Point mutations in a minibinder against the thioesterase YigI

The target is the medium/long-chain acyl-CoA thioesterase YigI from Bacillales.

Target sequence: MSCQKDPLLAEALTKFEESPFWNWLGLEAHRIEPGEVQLKLAIRPDFLNVVRSVHGGVYASILDTTMGFTVRSLAGYPVVTVNMNIHYLKATNQGNLWSKGRIISMGKSLATAEAYIYDDEENPLAHSTGTFKMVRNK

Starting minibinder: MSEEDADRIRRLIDRIRLILQAMDEIISDPEEDDEDSMERLLYLLRLTIEELREAIEKAERRAAQ

Here is the predicted structure of the unmutated complex.
Amino acid sequence: MSCQKDPLLAEALTKFEESPFWNWLGLEAHRIEPGEVQLKLAIRPDFLNVVRSVHGGVYASILDTTMGFTVRSLAGYPVVTVNMNIHYLKATNQGNLWSKGRIISMGKSLATAEAYIYDDEENPLAHSTGTFKMVRNK
Amino acid sequence: MSEEDADRIRRLIDRIRLILQAMDEIISDPEEDDEDSMERLLYLLRLTIEELREAIEKAERRAAQ
């Protein structure tokens, strides 16, 4: 499903791409469908922790953004993170990080999502689940 | 049917189920602002069903080759 056929999906993509945090990280949208979002992040030296592996906070930032975008892509409302649980599976220090998000359950004002991060060889690096609240201020 | 075609169809069916689940929540306990949510969900449902029809037709053409 393309953003041209779904104005709210197109709006969501625009809002994420305009975000200073999105741009500071250097995130790229790879594939965007309602309830399924894939992002890419090229690893740079600024992301490395004291042992020269990608910092866990970078993984958390990608996972949070991916899951939140995934919920918004189906729901059509901005979301805020209620909680996240993260499992760090494998370290890396070069190449790209690829995230894939999907919705586990969609309720009235809350949704549960999950996401994985993979390396360029499709090895899983991290997994997260999270709960997100839809913001309906209008 | 290839595994790729089957996976695409399964994901589209899963999306329909999520849309219906969200609609069921609205119908069973309606609240203010539900009109916009229902309108969006109906729109997505129509688009997803059309996408599913196309995915099935593509899979059928490939299986006939």
């Amino acid at each position: 499903m393309s953003c041209q056929k779904d104005p709210l999906l197109a709006e969501a993509l625009t809002k994420f791409e305009e975000s200073p945090f999105w741009n500071w990280l250097g995130l790229e949208a790879h594939r965007i469908e309602p309830g399924e979002v894939q992002l890419k992040l090229a690893i740079r030296p600024d992301f490395l922790n004291v042992v020269r592996s990608v910092h866990g906070g970078v993984y958390a930032s990608i996972l949070d953004t991916t899951m939140g975008f995934t919920v918004r892509s189906l729901a059509g409302y901005p979301v805020v993170t209620v909680n996240m649980n993260i499992h760090y599976l494998k370290a890396t220090n070069q190449g790209n990080l690829w995230s894939k998000g999907r919705i586990i359950s969609m309720g009235k004002s809350l949704a549960t999502a999950e996401a994985y991060i993979y390396d360029d060889e499709e090895n899983p690096l991290a997994h997260s689940t999270g709960t997100f609240k839809m913001v309906r201020n209008k | 049917m290839s595994e790729e075609d089957a996976d695409r169809i399964r994901r589209l069916i899963d999306r329909i189920r999520l849309i219906l689940q969200a609609m069921d929540e609205i119908i069973s306990d309606p609240e203010e602002d539900d009109e916009d949510s229902m309108e969006r969900l109906l729109y997505l449902l129509r688009l997803t069903i059309e996408e599913l029809r196309e995915a099935i037709e593509k899979a059928e053409r490939r299986a006939a080759q």

Every structure and binding effect described here was predicted by computation rather than measured.

Design 1. The mutation R40L, in the binder's second helix, ranked far worse than the starting baseline. The arginine had formed a salt bridge with target D6, lain against L8 and G76, and hydrogen-bonded to the backbone of S73 and L74. Leucine can supply none of the polar interactions, and the variant could not be placed reliably on the target.

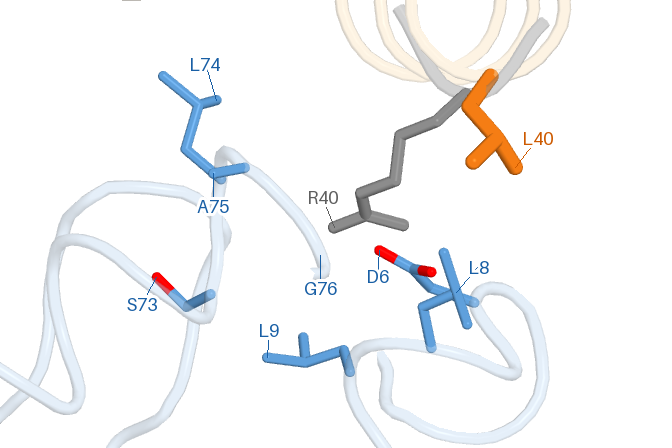
R40L, overlaid on the earlier design's pose near target D6, L8, S73 and L74, with the old side chain gray, the new one orange and target residues blue. Only one of the repeated predictions is pictured each time, with dashes for its possible hydrogen bonds; some don't hold up in repeat predictions, and the text doesn't count them.

Design 2. R15K, in the first helix, was predicted to weaken binding. The arginine had paired with target E33 and E36, rested against P34 and hydrogen-bonded to its backbone. Lysine kept the E33 salt bridge and the hydrogen bond but lost the rest, while binder Y43 and L47 stopped packing against target K5. Positive charge alone seemed insufficient, perhaps because arginine's broad, flat guanidinium group can engage more partners at once.

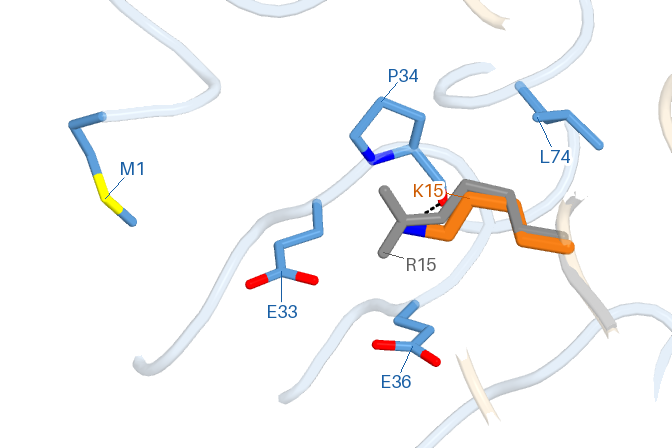
R15K beside target E33, P34 and E36.

Design 3. For Y43E, in the second helix, the predicted effect was negative. Tyrosine had lain along target K5 and hydrogen-bonded to its backbone. Glutamate might have paired with that lysine, but it formed no lasting contact. Binder L47 also lost K5, and although binder L18 gained target L74, binder R17 came near the like-charged target R102. The ring probably suited this site better than an opposing charge.

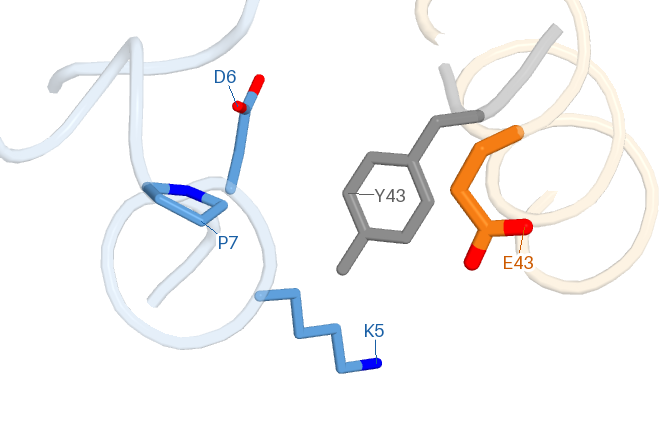
Y43E near target K5, D6 and P7.

Design 4. R40Q was computed to be strongly unfavorable, and its position on the target was uncertain. Glutamine can donate hydrogen bonds, but it is neutral and shorter than arginine. It presumably could not serve both target D6 and the backbone of S73 and L74, so restoring polarity was not enough.

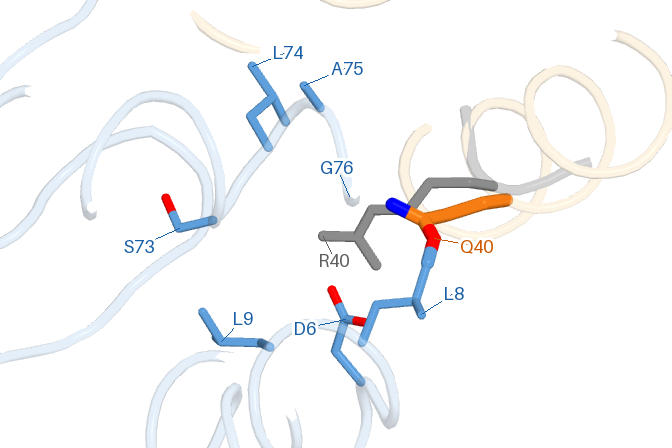
R40Q among target D6, L8, S73, L74 and G76.

Design 5. E25D, near the end of the first helix, left predicted affinity about the same. Like glutamate, aspartate sat against target G107 and K108. It added a hydrogen bond to the K108 backbone, and binder I26 also reached that lysine, but the extra contacts brought no clear benefit. The starting design remained the baseline.

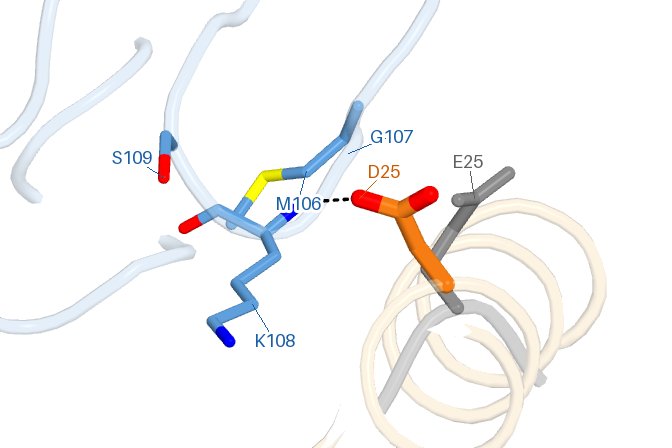
E25D beside target G107 and K108.

Design 6. With R15A, predicted affinity was much lower. Alanine favors helices, but its methyl group cannot reach target E33 and E36 or hydrogen-bond to P34. No dependable binding arrangement emerged, which suggested that the arginine helped to hold the first helix on the target.

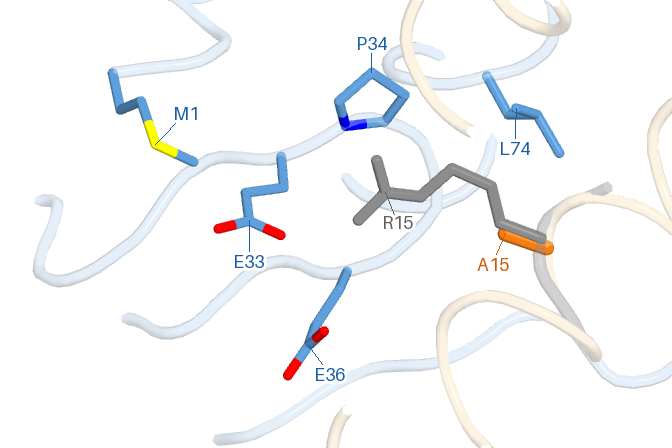
R15A near target E33, P34 and E36.

Design 7. R40Y ranked far worse, with no trustworthy model of the complex. Tyrosine offers bulk and a hydroxyl group, but it has no positive charge for target D6, and its rigid ring may fit poorly by the S73 and L74 backbone. The site appeared to need arginine's combination of reach, charge and hydrogen-bond donors.

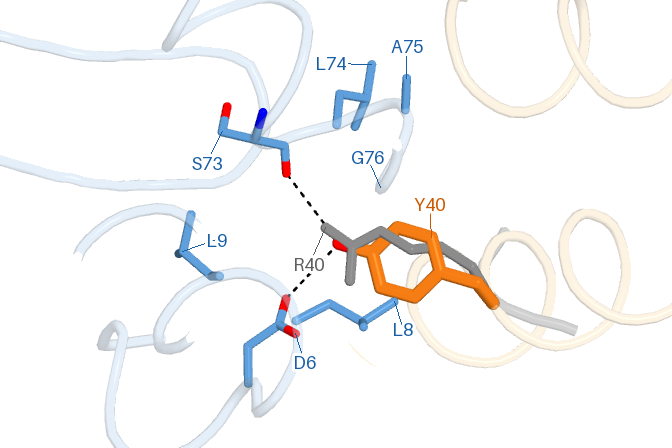
R40Y near target D6, L8, S73 and L74.

Design 8. The mutation L18F, midway along the first helix, was computed to be unfavorable. Leucine had rested against I103 on a target strand. Phenylalanine kept that contact and extended to I104, while binder E31 and D34 gained salt bridges to target R136. These gains did not explain the result, although the larger ring may have seated the helix less comfortably.

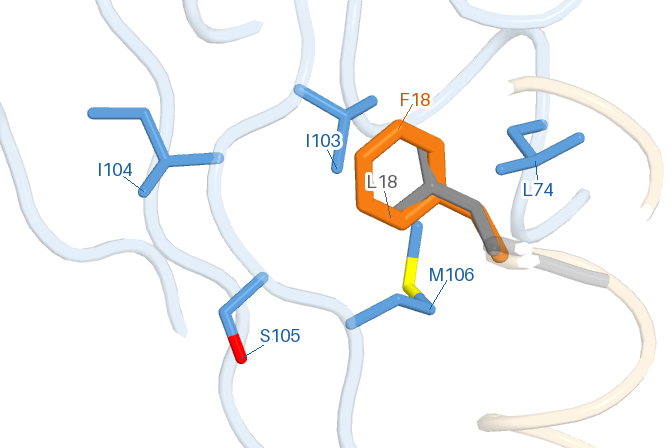
L18F beside target I103 and I104.

Design 9. T48H, in the second helix, was predicted to weaken binding. The threonine had made no persistent contact with the target, yet the histidine variant could not be positioned with confidence. No lost side-chain contact accounts for this, so the cause may have been crowding or a disturbance within the binder.

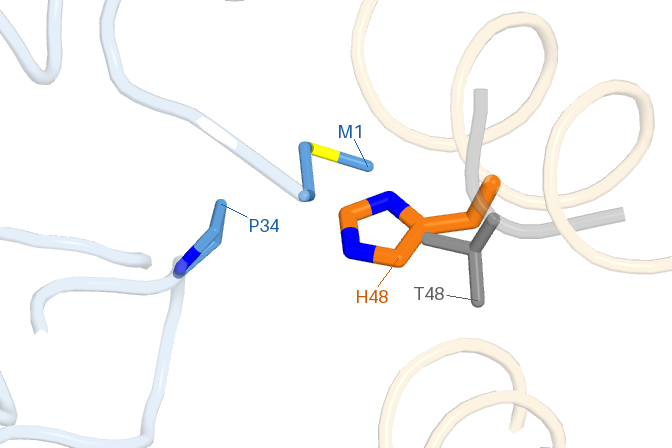
T48H with target M1 and P34.

Design 10. The predicted effect of R15Y was negative, and the binding arrangement was again doubtful. Tyrosine could in principle cover target P34 and donate a hydrogen bond, but it could not replace the salt bridges to E33 and E36. A large neutral side chain seemed a poor match for this acidic patch.

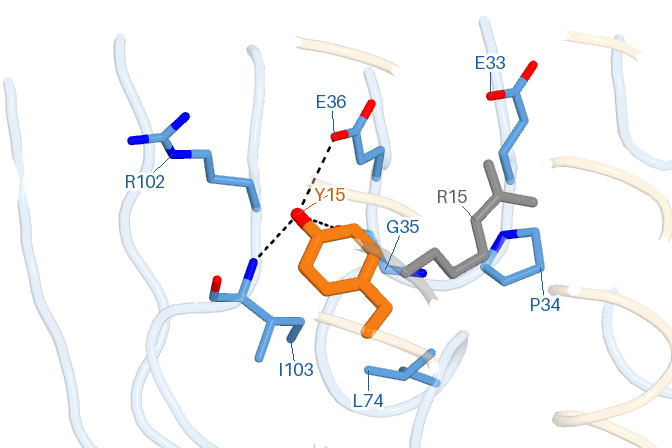
R15Y near target E33, P34 and E36.

Design 11. E25S was predicted to strengthen binding. Serine retained the contacts with target G107 and K108, and binder S37 gained packing against target Y77. Glutamate had formed no salt bridge here, so removing its charge sacrificed little. Since the shorter but still acidic aspartate had made no difference, a small neutral residue may have fitted more easily against this target loop. This design became the baseline.

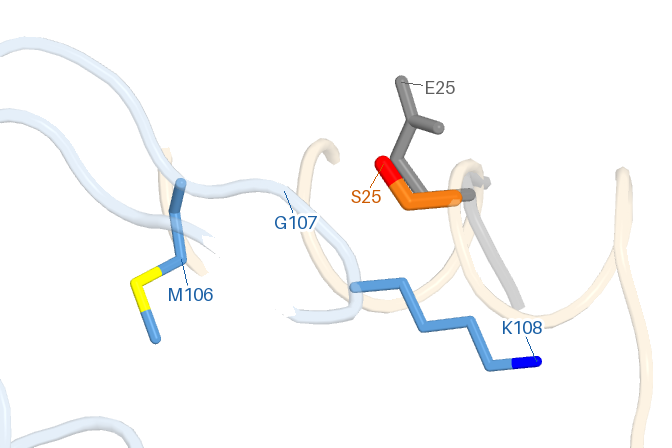
E25S beside target M106, G107 and K108.

Design 12. L47Y, in the second helix, ranked worse than the new baseline. Leucine had contacted target M1 and K5, whereas tyrosine kept only M1. Packing was also lost between binder S37 and target Y77, binder L44 and target L74, and binder E51 and target M1. Losses spread along the helix suggested that the bulky ring had nudged it out of position.

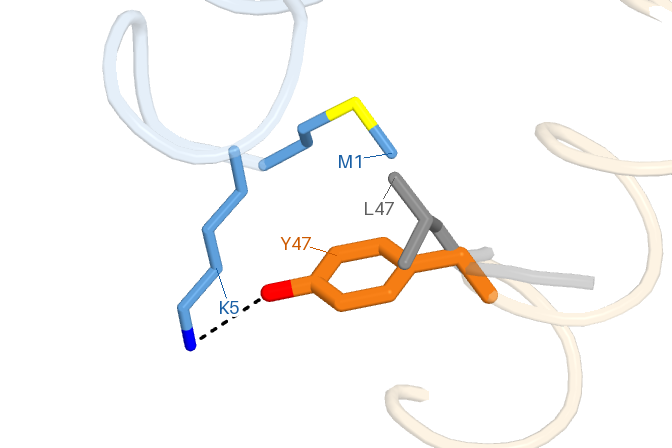
L47Y near target M1 and K5.

Design 13. For D36F, early in the second helix, the predicted effect was roughly neutral. Aspartate had only grazed target Y77, while phenylalanine lay against both Y77 and K138, and binder L18 gained target M106. However, binder L44, L47 and E51 lost interactions with target M1. Gains and losses may have canceled, and the mutation was not retained.

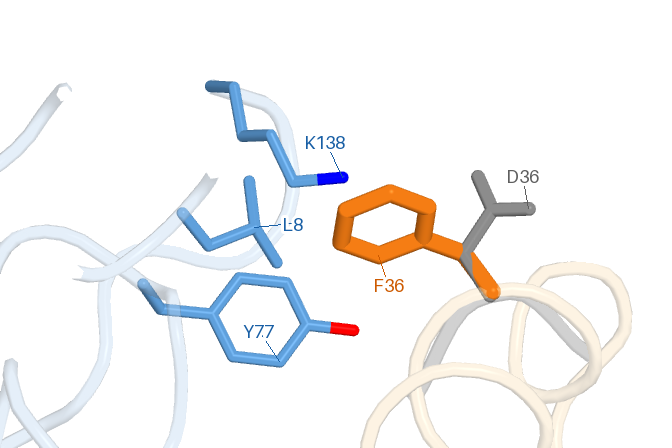
D36F beside target Y77 and K138.

Design 14. Predicted affinity was higher with L44M, in the second helix. Methionine kept leucine's contacts with target P34 and L74 but gave up M1. On the first helix, binder R15 and L18 now packed against target L74, and L18 also reached target S105. The flexible, unbranched side chain probably allowed both helices to settle around L74. L44M joined E25S in the baseline.

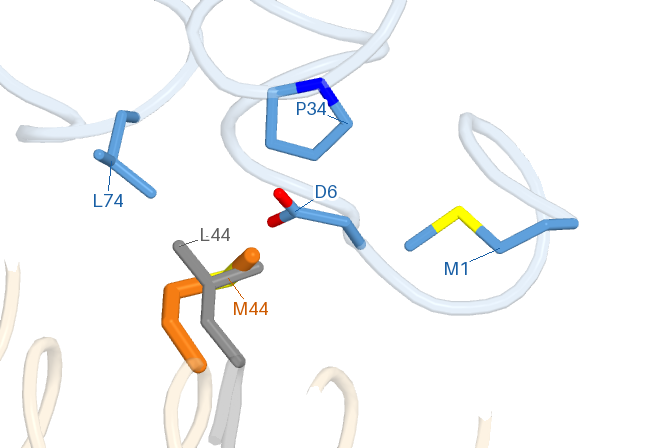
L44M with target M1, P34 and L74.

Design 15. The mutation S37Y, early in the second helix, ranked better. Serine had hydrogen-bonded to target Y77 and R136. Tyrosine preserved the bond from the binder's backbone to Y77, nestled among target A75, Y77, K108, M134 and R136, and hydrogen-bonded to the G107 backbone. Binder D29 also gained a salt bridge with target K108. The ring apparently filled space that serine had left open while satisfying its own hydroxyl group. That seemed to outweigh some contacts lost by binder Q21, A22 and S25 along target M106 to K108. S37Y was carried into the baseline.

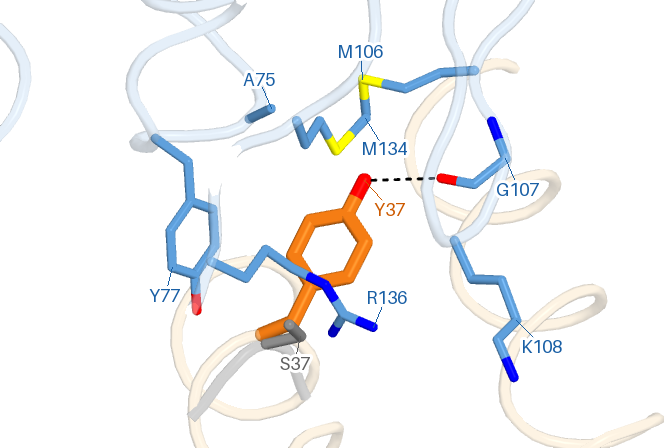
S37Y among target A75, Y77, G107, K108, M134 and R136.

Design 16. R15F was predicted to weaken binding greatly. In this baseline, arginine paired with target E33, hydrogen-bonded to the P34 backbone and lay against P34 and L74. Phenylalanine instead rested against target G35 and E36 without any polar bond. Binder I19 lost target L74, and a new contact between binder T48 and target M1 did not compensate. The improvements elsewhere had apparently not made the arginine dispensable.

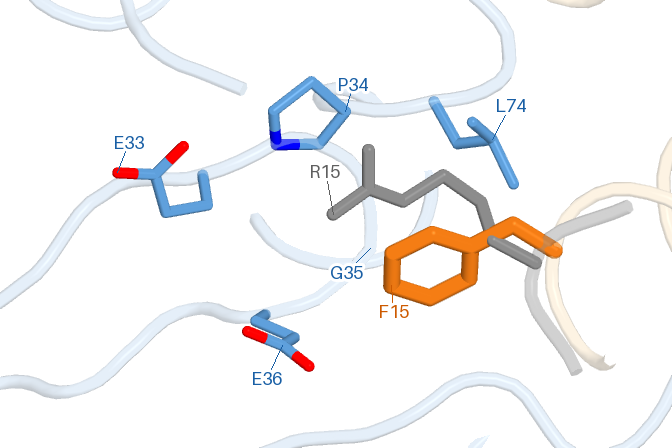
R15F near target E33, P34, G35, E36 and L74.

Design 17. D34Y, at the start of the second helix, ranked about level with the baseline. Aspartate had formed salt bridges with target K108 and R136, and tyrosine packed against the same residues. Around target K108, binder S25, I26 and D29 gained contacts, while D29 lost its backbone hydrogen bond and E31 lost its packing and salt bridge. Nonpolar contact seemed to offset the lost charge pairing, and D34 was kept.

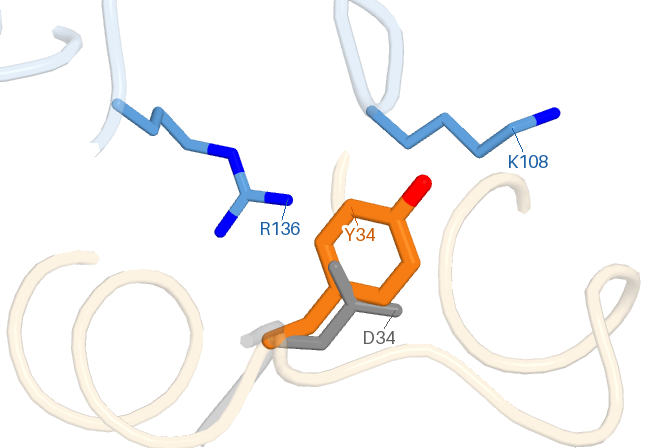
D34Y beside target K108 and R136.

The best overall was design 15, which combined E25S, L44M and S37Y. It ranked far better than the starting design, and its interface was predicted with confidence.

Final minibinder: MSEEDADRIRRLIDRIRLILQAMDSIISDPEEDDEDYMERLLYMLRLTIEELREAIEKAERRAAQ

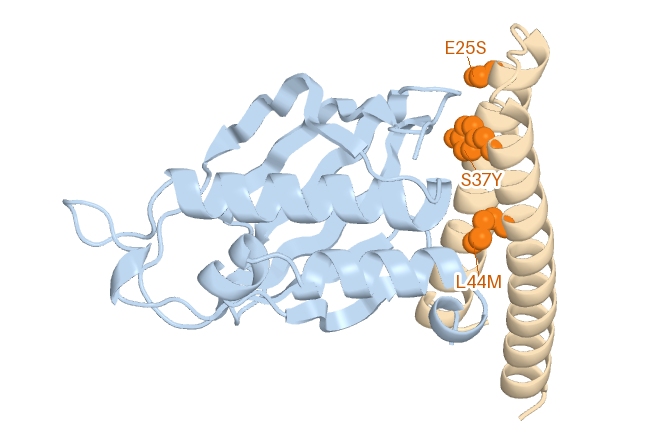
The final complex, with the target pale blue, the binder pale orange and side chains that differ from the start shown as orange spheres.

Against this target, the predictions favor an arginine anchor on each binder helix. R15 pairs with target E33 and hydrogen-bonds to the P34 backbone, supported by binder R8 and R11 at target E33 and E36. R40 pairs with target D6 and hydrogen-bonds to the S73 and L74 backbone. Every replacement tried at either anchor lowered predicted affinity, even lysine at position 15.

Between the anchors, the models favor moderately sized hydrophobic side chains around target L74, supplied by binder L18, I19 and a flexible M44. They also favor tyrosine at binder position 37, where the ring lies among target A75, Y77, K108, M134 and R136, and a small neutral serine at position 25, against target G107 and K108. Binder Y43 is preferred to glutamate beside target K5. Acidic binder residues D29, E31 and D34 complement the basic patch of target K108 and R136, although tyrosine served about as well at position 34.

The predictions argue against replacing either anchor and against adding rings indiscriminately. Phenylalanine at binder position 18, tyrosine at 47 and histidine at 48 were all unfavorable, and phenylalanine at 36 brought no net gain. Added bulk was favored at position 37, where it appeared to fill available space and also made a hydrogen bond to the target's backbone.